Reading a nanobody interface on the toxin CcdB, one variant at a time

The target is CcdB, a bacterial toxin that poisons DNA gyrase. The binder is a nanobody of 125 residues. Everything said here about structure and binding comes from computer prediction, not from laboratory measurement. Both chains are numbered sequentially from their first residue.

Target sequence, CcdB: MSQFTLYKNKDKSSAKTYPYFVNVQSDLLDNLNTRLVIPLTPIDLLDKKAPSHLCPTIHIDEGDFVMLTQQMTSVPVKILTDPVNELSTFRNEIIAAIDFLVTGI
Binder sequence, starting nanobody: QVQLVESGGGSVQAGGSLRLSCAASGKTSTIYTMGWFRQAPGKEREGVAALEVGSGTTYYADSVKGRFTVSLDNAKNTVYLQMNSLKPEDTALYYCAATQFGGFLALLEEIYDYWGQGTQVTVSA

The predicted pose of the binder on its target:
């Protein structure tokens, strides 16, 4: 449940498009019962229009994905049950994408 | 506290149509998403369709895309599921549900806190 943990999407209706999502919420806010998450989509599914700074590419053992930062959403912490990886090595790219979403720089 | 009441279930032959309704009452300002779920005998409950009340964004299971349409009447706090081109595989108990969450997990039943009693839909060959 720590920051940058990657989870498998259990929602069968969306899992083909968004097979994984990442918790981006700071561990300093672990008392909250919700987490901010960002979905990952396979590179193969994109129509080639995602902005690179807003939507960083994530290459991991599970495949090649794009993080769709603009689709960030809140979820209840109880659904964070299938951790499959950690994206700490992409911290700088993830934080920069969130900063760009919020500030435009 | 949110109360959800479904109606519109029934029996229909394959290829037919039904329209389900779900009226929400109580503290409805806390609802971000309303969803439709179904459970066939011997199967796990599955997400069918959902709608985000504010944005109007809709979500559909692959098995119903192009056949089912979810819509909202804000004045009545009522969400509808229009089911066209019905198949025997659509036979199930259909539930309305509501959540304060949404987005790409809108058809995940575990995010839903409020549930209706269900309405039966039976599609004969």
């Amino acid at each position: 449940m720590s920051q940058f943990t990657l989870y498998k999407n259990k929602d069968k209706s969306s899992a083909k498009t968004y097979p994984y999502f990442v918790n981006v919420q700071s561990d300093l806010l672990d008392n909250l019962n919700t987490r901010l998450v960002i979905p990952l989509t396979p590179i193969d599914l994109l129509d080639k229009k995602a902005p690179s700074h807003l939507c960083p590419t994530i290459h991991i053992d599970e495949g090649d994905f794009v993080m769709l930062t603009q689709q960030m959403t809140s979820v209840p912490v109880k659904i964070l049950t299938d951790p499959v990886n950690e994206l700490s090595t992409f911290r700088n790219e993830i934080i920069a994408a969130i900063d760009f979403l919020v500030t435009g720089i | 506290q949110v109360q959800l009441v479904e109606s519109g279930g029934g029996s229909v032959q394959a290829g037919g149509s039904l329209r389900l309704s779900c009226a929400a009452s109580g503290k409805t300002s806390t609802i971000y998403t309303m969803g439709w779920f179904r459970q066939a005998p011997g199967k796990e409950r599955e997400g069918v369709a959902a709608l985000e009340v504010g944005s109007g964004t809709t979500y559909y299971a692959d098995s119903v895309k192009g056949r089912f349409t979810v819509s909202l009447d804000n004045a009545k706090n009522t969400v509808y599921l229009q089911m066209n081109s019905l198949k025997p595989e659509d036979t199930a108990l259909y539930y309305c549900a509501a959540t304060q969450f949404g987005g790409f997990l809108a058809l995940l039943e575990e995010i839903y806190d409020y549930w209706g009693q269900g309405t039966q839909v039976t599609v004969s060959a």

The site on CcdB combines three surfaces. Strands supply F21, T34, V37, P39 and the run T73 to P76, a mostly hydrophobic area with some polar threonine and serine. Loops supply N9 to S14, Y18 and Q71, which are more polar and include the charged K10, D11 and K12. A helix adds K78 and I79.

The starting nanobody reaches this site with its third loop, CDR3. In the model, binder F101 lies against target T34, S74, V75 and P76, while F104 sits among Y18, F21, V37, P39 and T73. L105 touches F21 and V75, L107 touches S13, L108 covers K10, D11 and I79, and I111 meets P76. The binder's backbone also hydrogen-bonds to the target: F104 to S14, L107 and L108 to D11, and E110 to K78. This nanobody is the first parent, and each variant below is compared with the parent of the moment.

1. What happens with F to M at position 104 and L to I at position 108, both in CDR3?
Result: Predicted affinity falls sharply, and the parent is kept. The model no longer places either residue reliably, so the parent's contacts from F104 to the strands and from L108 to K10, D11 and I79 cannot be counted on. Both replacements are still hydrophobic, so greasiness alone is not enough here; the loss of the aromatic ring at 104 may matter, but the pair cannot be separated.

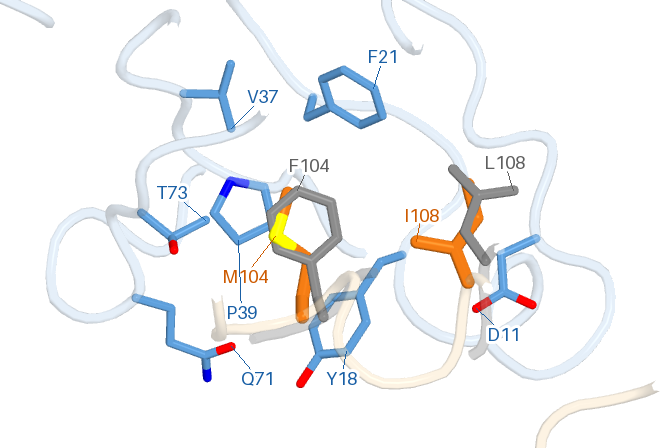
Close-up of F104M and L108I, with the old side chains gray, the new ones orange, and target residues including Y18, F21, V37 and P39 blue. Only one of the repeated predictions is pictured each time, with dashes for its possible hydrogen bonds; the text follows the consensus of the predictions, so the two can differ.

2. What happens with F to W at position 101 and L to G at position 108?
Result: There is a large drop in predicted affinity, and the parent stays. F101 had rested on T34, S74, V75 and P76, and L108 on K10, D11 and I79; neither new residue has a dependable position in the model. Glycine has no side chain with which to cover I79, a likely part of the cost, though the larger tryptophan at 101 could also contribute.

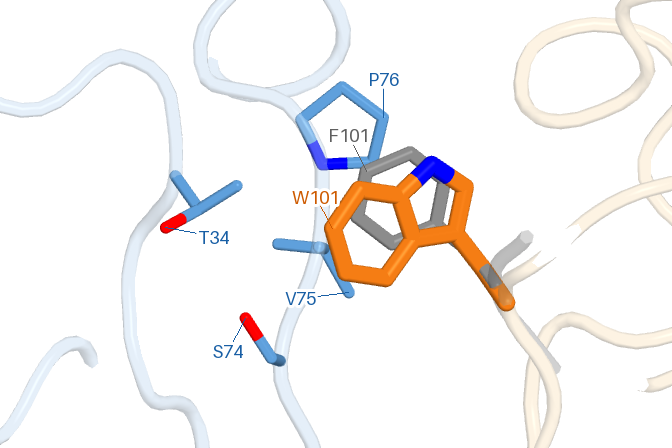
Close-up of F101W with target residues T34, S74, V75 and P76.

3. What happens with L to H at position 108 and I to L at position 111, near the end of CDR3?
Result: Predicted affinity is about the same, so the parent is retained. H108 still covers D11 and I79 but gives up K10 and the backbone hydrogen bond to D11. L111 keeps P76 and adds I79. Elsewhere, the backbone hydrogen bonds from F104 to S14 and from L107 to D11 disappear, as does the contact between L105 and F21. The added contact with I79 may help to balance these losses.

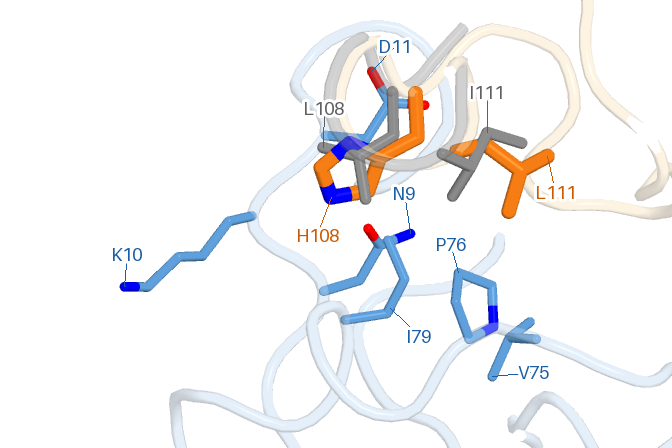
Close-up of L108H and I111L with target residues K10, D11, P76 and I79.

4. What happens with L to R at position 107, changed alone?
Result: Predicted affinity hardly moves, and the parent remains in place. L107 had touched S13 and hydrogen-bonded to D11 through its backbone; R107 makes only marginal contact with D11, S13 and S14. The hydrogen bond from F104 to S14 and the contact between L108 and K10 are lost too. Arginine's positive charge near the acidic D11 may compensate in part. This position, polar in its surroundings, seems to tolerate a long charged side chain.

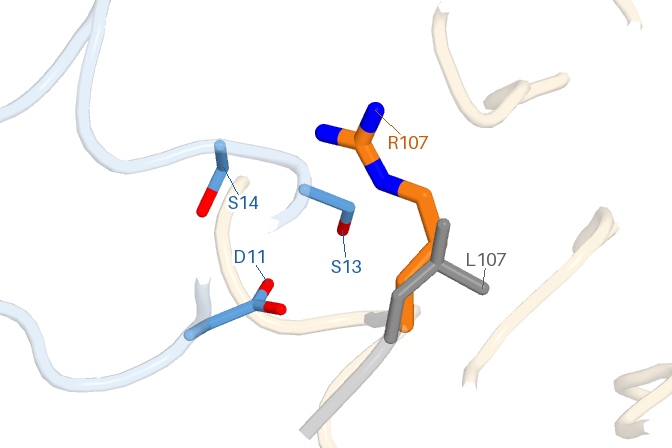
Close-up of L107R with target residues D11, S13 and S14.

5. What happens with L to Y at position 107 and I to Y at position 111?
Result: Predicted affinity drops steeply, and the parent is unchanged. In the parent, L107 sits by S13 and I111 by P76; with two tyrosines, the model gives no trustworthy arrangement for either. Tyrosine is much bulkier than leucine or isoleucine, so crowding is a reasonable suspicion, but the variant does not show which mutation does the harm.

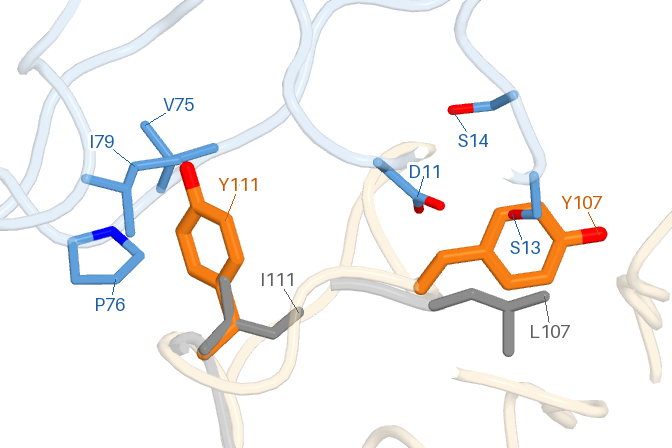
Close-up of L107Y and I111Y laid onto the earlier design's pose, with target residues D11, S13, P76 and I79.

6. What happens with L to R at position 108 and E to F at position 110?
Result: The predicted affinity is far lower, and the parent carries on. L108 had covered K10, D11 and I79, while E110 had hydrogen-bonded to K78 through its backbone; the placement of both new residues is uncertain. Arginine brings a positive charge close to K10, which probably suits the spot poorly. The share owed to phenylalanine at 110 remains unknown.

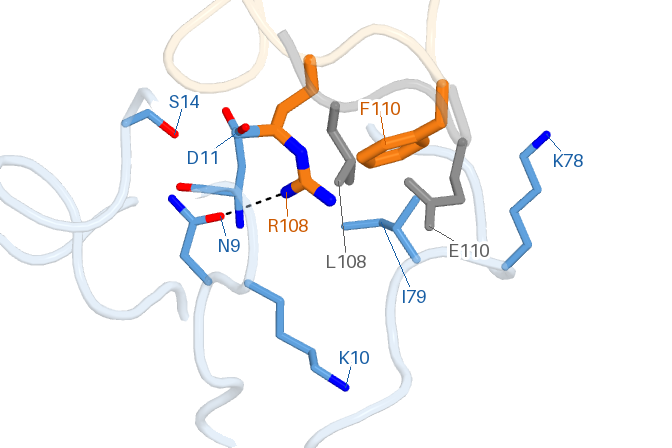
Close-up of L108R and E110F with target residues K10, D11, K78 and I79.

7. What happens with L to F at position 105, changed alone?
Result: This single mutation brings a large fall in predicted affinity, and the parent is kept. L105 had touched F21 and V75, and the model offers no reliable position for F105. Phenylalanine is as hydrophobic as the site could ask, so its larger size is the likelier problem.

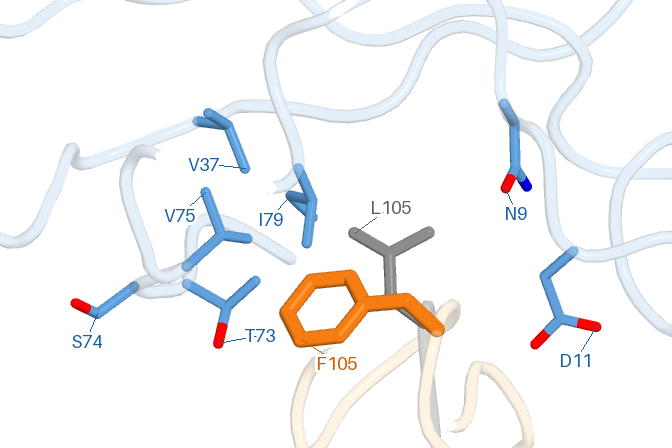
Close-up of L105F with target residues including V37, T73, V75 and I79.

8. What happens with F to L at position 101 and F to Y at position 104?
Result: Predicted affinity falls heavily, and the parent stays. F101 had covered T34, S74, V75 and P76, and F104 had filled the area between Y18, F21, V37, P39 and T73. Neither placement survives with confidence. Leucine removes a ring and tyrosine adds a polar hydroxyl, so either change could weaken the hydrophobic contact; the two are not told apart.

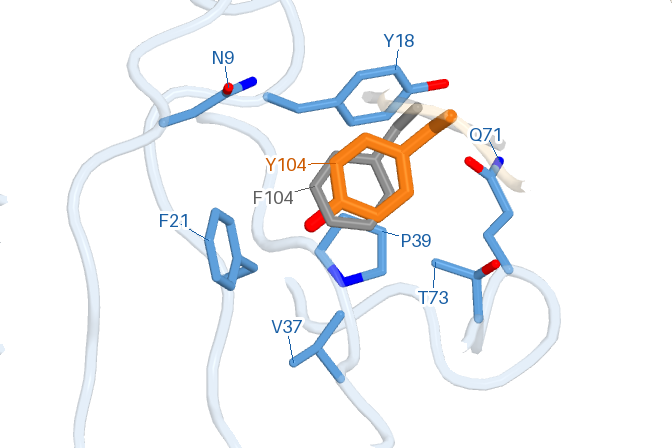
Close-up of F104Y with target residues including Y18, F21, V37 and P39.

9. What happens with F to Q at position 104 and L to R at position 107?
Result: The loss in predicted affinity is large, and the parent is retained. The model is unsure of both residues, and with them of the contacts F104 made to the strands and L107 made to S13. L107R alone leaves the prediction about level, so suspicion falls on F104Q, or on the combination. Glutamine is polar and would sit poorly against F21, V37 and P39.

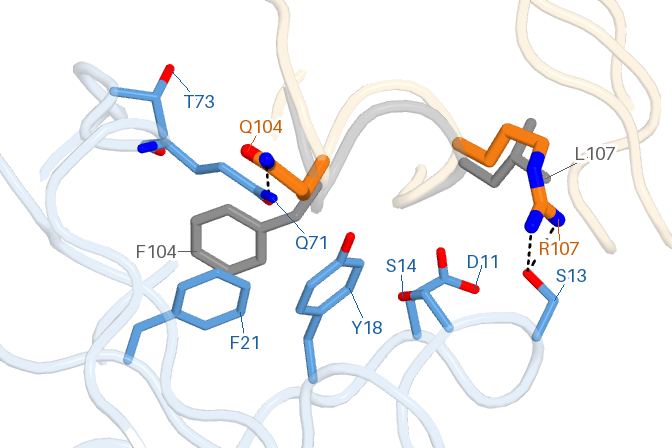
Close-up of F104Q and L107R with target residues including D11, S13, Y18 and F21.

10. What happens with F to D at position 104 and L to I at position 107?
Result: Predicted affinity falls far below the parent's, and the parent holds. Neither D104 nor I107 has a settled position. Aspartate is small and negatively charged, a poor substitute for a ring among F21, V37 and P39, and that probably outweighs the mild exchange of leucine for isoleucine by S13.

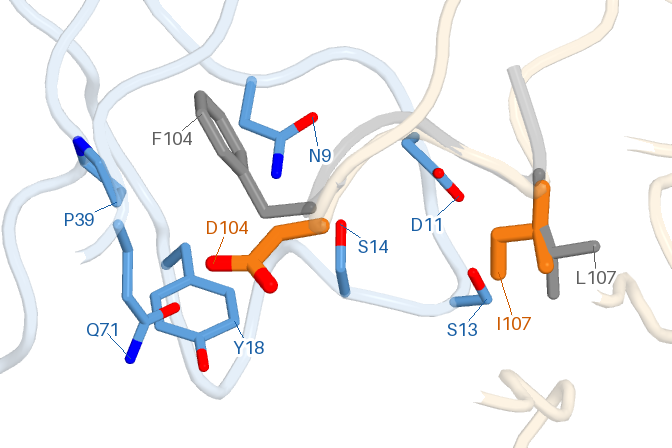
Close-up of F104D and L107I laid onto the earlier design's pose, with target residues including D11, S13, Y18 and P39.

11. What happens with F to Y at position 104 and L to K at position 107?
Result: Again predicted affinity drops by a large margin, and the parent is unchanged. The parent's contacts at Y18, F21, V37, P39 and T73, and those at S13 and D11, are replaced by an arrangement the model cannot vouch for. Tyrosine keeps the ring but adds a polar group in a mainly hydrophobic area, a possible cause. Lysine at 107 is not tested alone.

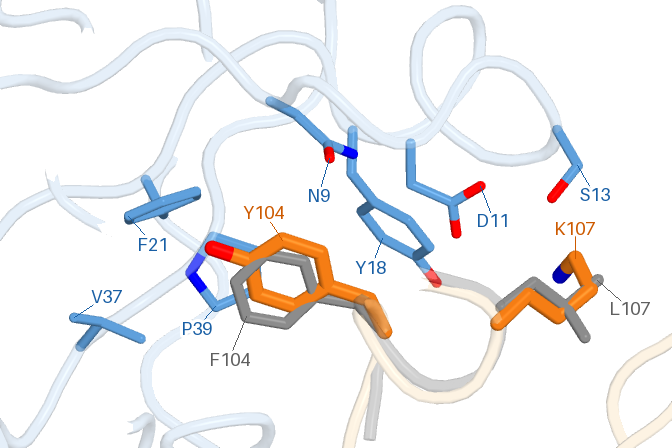
Close-up of F104Y and L107K with target residues including D11, S13, F21 and V37.

12. What happens with F to N at position 101 and L to M at position 107?
Result: Predicted affinity falls plainly, and the parent remains. Both residues lose a dependable placement. Asparagine is small and polar, so it can offer little hydrophobic cover to V75 and P76, where F101 had rested. Methionine at 107 is closer in character to leucine, but its part is not isolated.

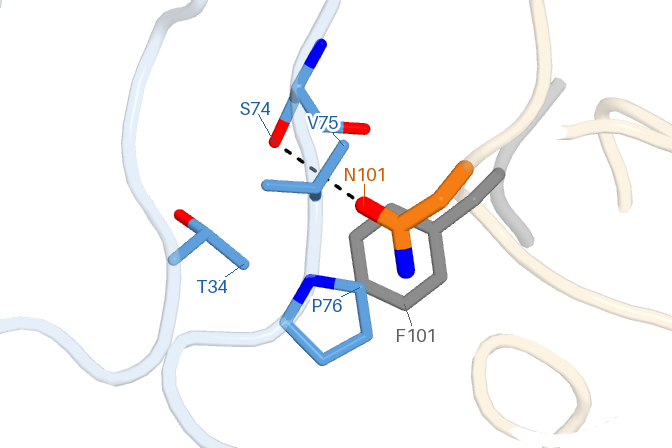
Close-up of F101N with target residues T34, S74, V75 and P76.

13. What happens with F to Q at position 104 and L to N at position 108?
Result: There is a clear decline in predicted affinity, and the parent stays. Two hydrophobic side chains, one facing the strands and one covering K10, D11 and I79, give way to polar ones that the model does not place with confidence. Lost hydrophobic cover is the simplest reading, with the blame undivided.

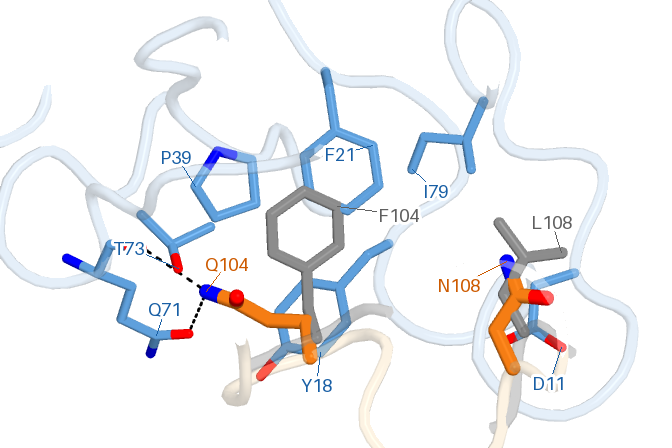
Close-up of F104Q and L108N with target residues including F21, P39, T73 and I79.

14. What happens with L to W at position 108, changed alone?
Result: Predicted affinity rises, and this variant becomes the new parent. W108 keeps the side-chain contacts with K10, D11 and I79 but loses the backbone hydrogen bond to D11. The hydrogen bonds from F104 to S14 and from L107 to D11 go as well, along with the contact between L105 and F21. Tryptophan's broad aromatic surface probably covers this patch better than leucine, enough to outweigh those losses.

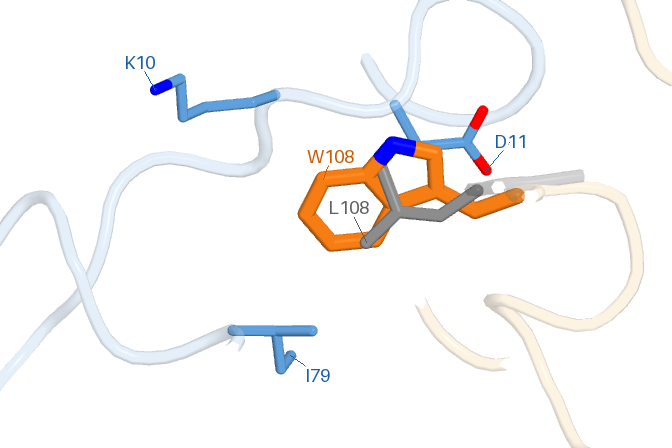
Close-up of L108W with target residues K10, D11 and I79.

15. What happens with Y to R at position 32, in CDR1, and E to S at position 109, in CDR3?
Result: Predicted affinity rises again, and the double mutant is the new parent. Y32 had no steady contact with the target, whereas R32 just reaches T73. Position 109 has no steady contact before or after. The long, polar arginine may begin to use the edge of the strand, but so slight a contact does not fully explain the gain, and E109S may share in it.

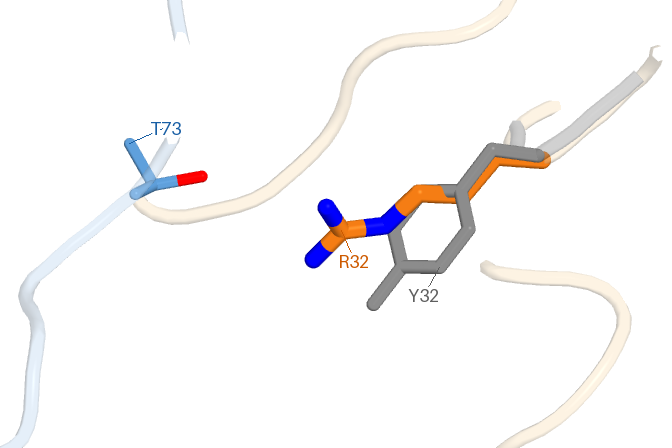
Close-up of Y32R with target residue T73.

16. What happens with G to I at position 54, in CDR2, and D to E at position 113, in CDR3?
Result: Predicted affinity improves once more, and this variant is carried forward. Neither position steadily touches the target, before or after. The visible change is elsewhere: R32 now hydrogen-bonds to T73. An indirect effect on the binder's own shape is possible, but the contacts do not show how it would arise or which mutation is responsible.

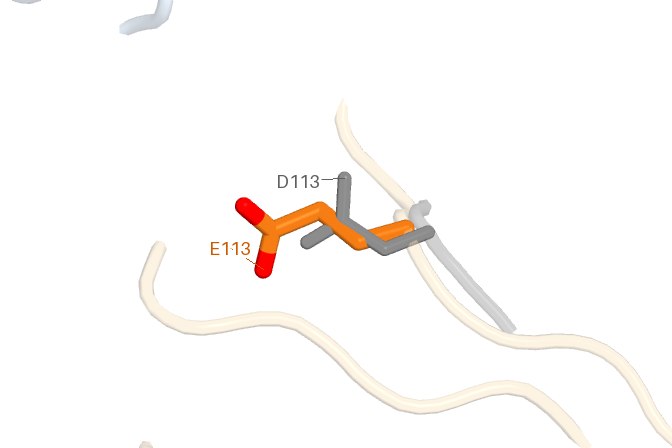
Close-up of D113E, where no target residue is close enough to be drawn.

The best design is this last variant, which carries Y32R, G54I, L108W, E109S and D113E. Its predicted affinity is far above that of the starting nanobody, and the model places its interface with confidence.

Final binder sequence: QVQLVESGGGSVQAGGSLRLSCAASGKTSTIRTMGWFRQAPGKEREGVAALEVISGTTYYADSVKGRFTVSLDNAKNTVYLQMNSLKPEDTALYYCAATQFGGFLALWSEIYEYWGQGTQVTVSA

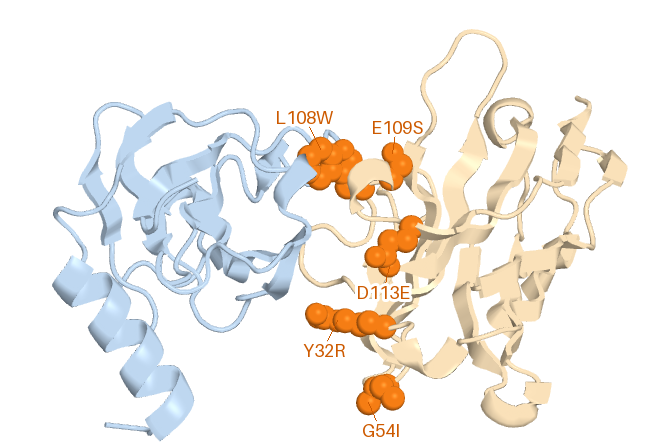
The whole final complex, with the target pale blue, the binder pale orange, and the side chains that differ from the start shown as orange spheres.

What does this target want from a binder? The predictions favor a CDR3 that lays hydrophobic side chains along the strands. F101 covers T34, S74, V75 and P76, and F104 covers Y18, F21, V37, P39 and T73. Every variant that alters either one falls, whether the newcomer is polar, charged, aliphatic or another aromatic. Each was paired with a second mutation, so keeping both phenylalanines is a strong hint, not an isolated finding.

Position 108, over K10, D11 and I79, favors a broad, uncharged aromatic: tryptophan alone brings a gain, and histidine, paired with I111L, holds level. Glycine, asparagine, arginine and isoleucine all appear in losing pairs. At 105, phenylalanine alone does serious harm, so leucine is the safer choice. Position 107, beside S13, is more forgiving, since arginine alone is tolerated. At 111, beside P76, isoleucine serves and leucine looks acceptable, while tyrosine is doubtful.

Outside CDR3, a long polar side chain at 32 that can hydrogen-bond to T73 looks useful, and the final model also shows a salt bridge from the framework residue E44 to target K12. What to avoid is polar or charged groups facing the strands, and a positive charge at 108 close to K10. The backbone hydrogen bonds to D11 and S14 appear expendable, since predicted affinity rises even as they vanish. The gains that came with mutations at 54, 109 and 113 are worth keeping, but their cause remains open.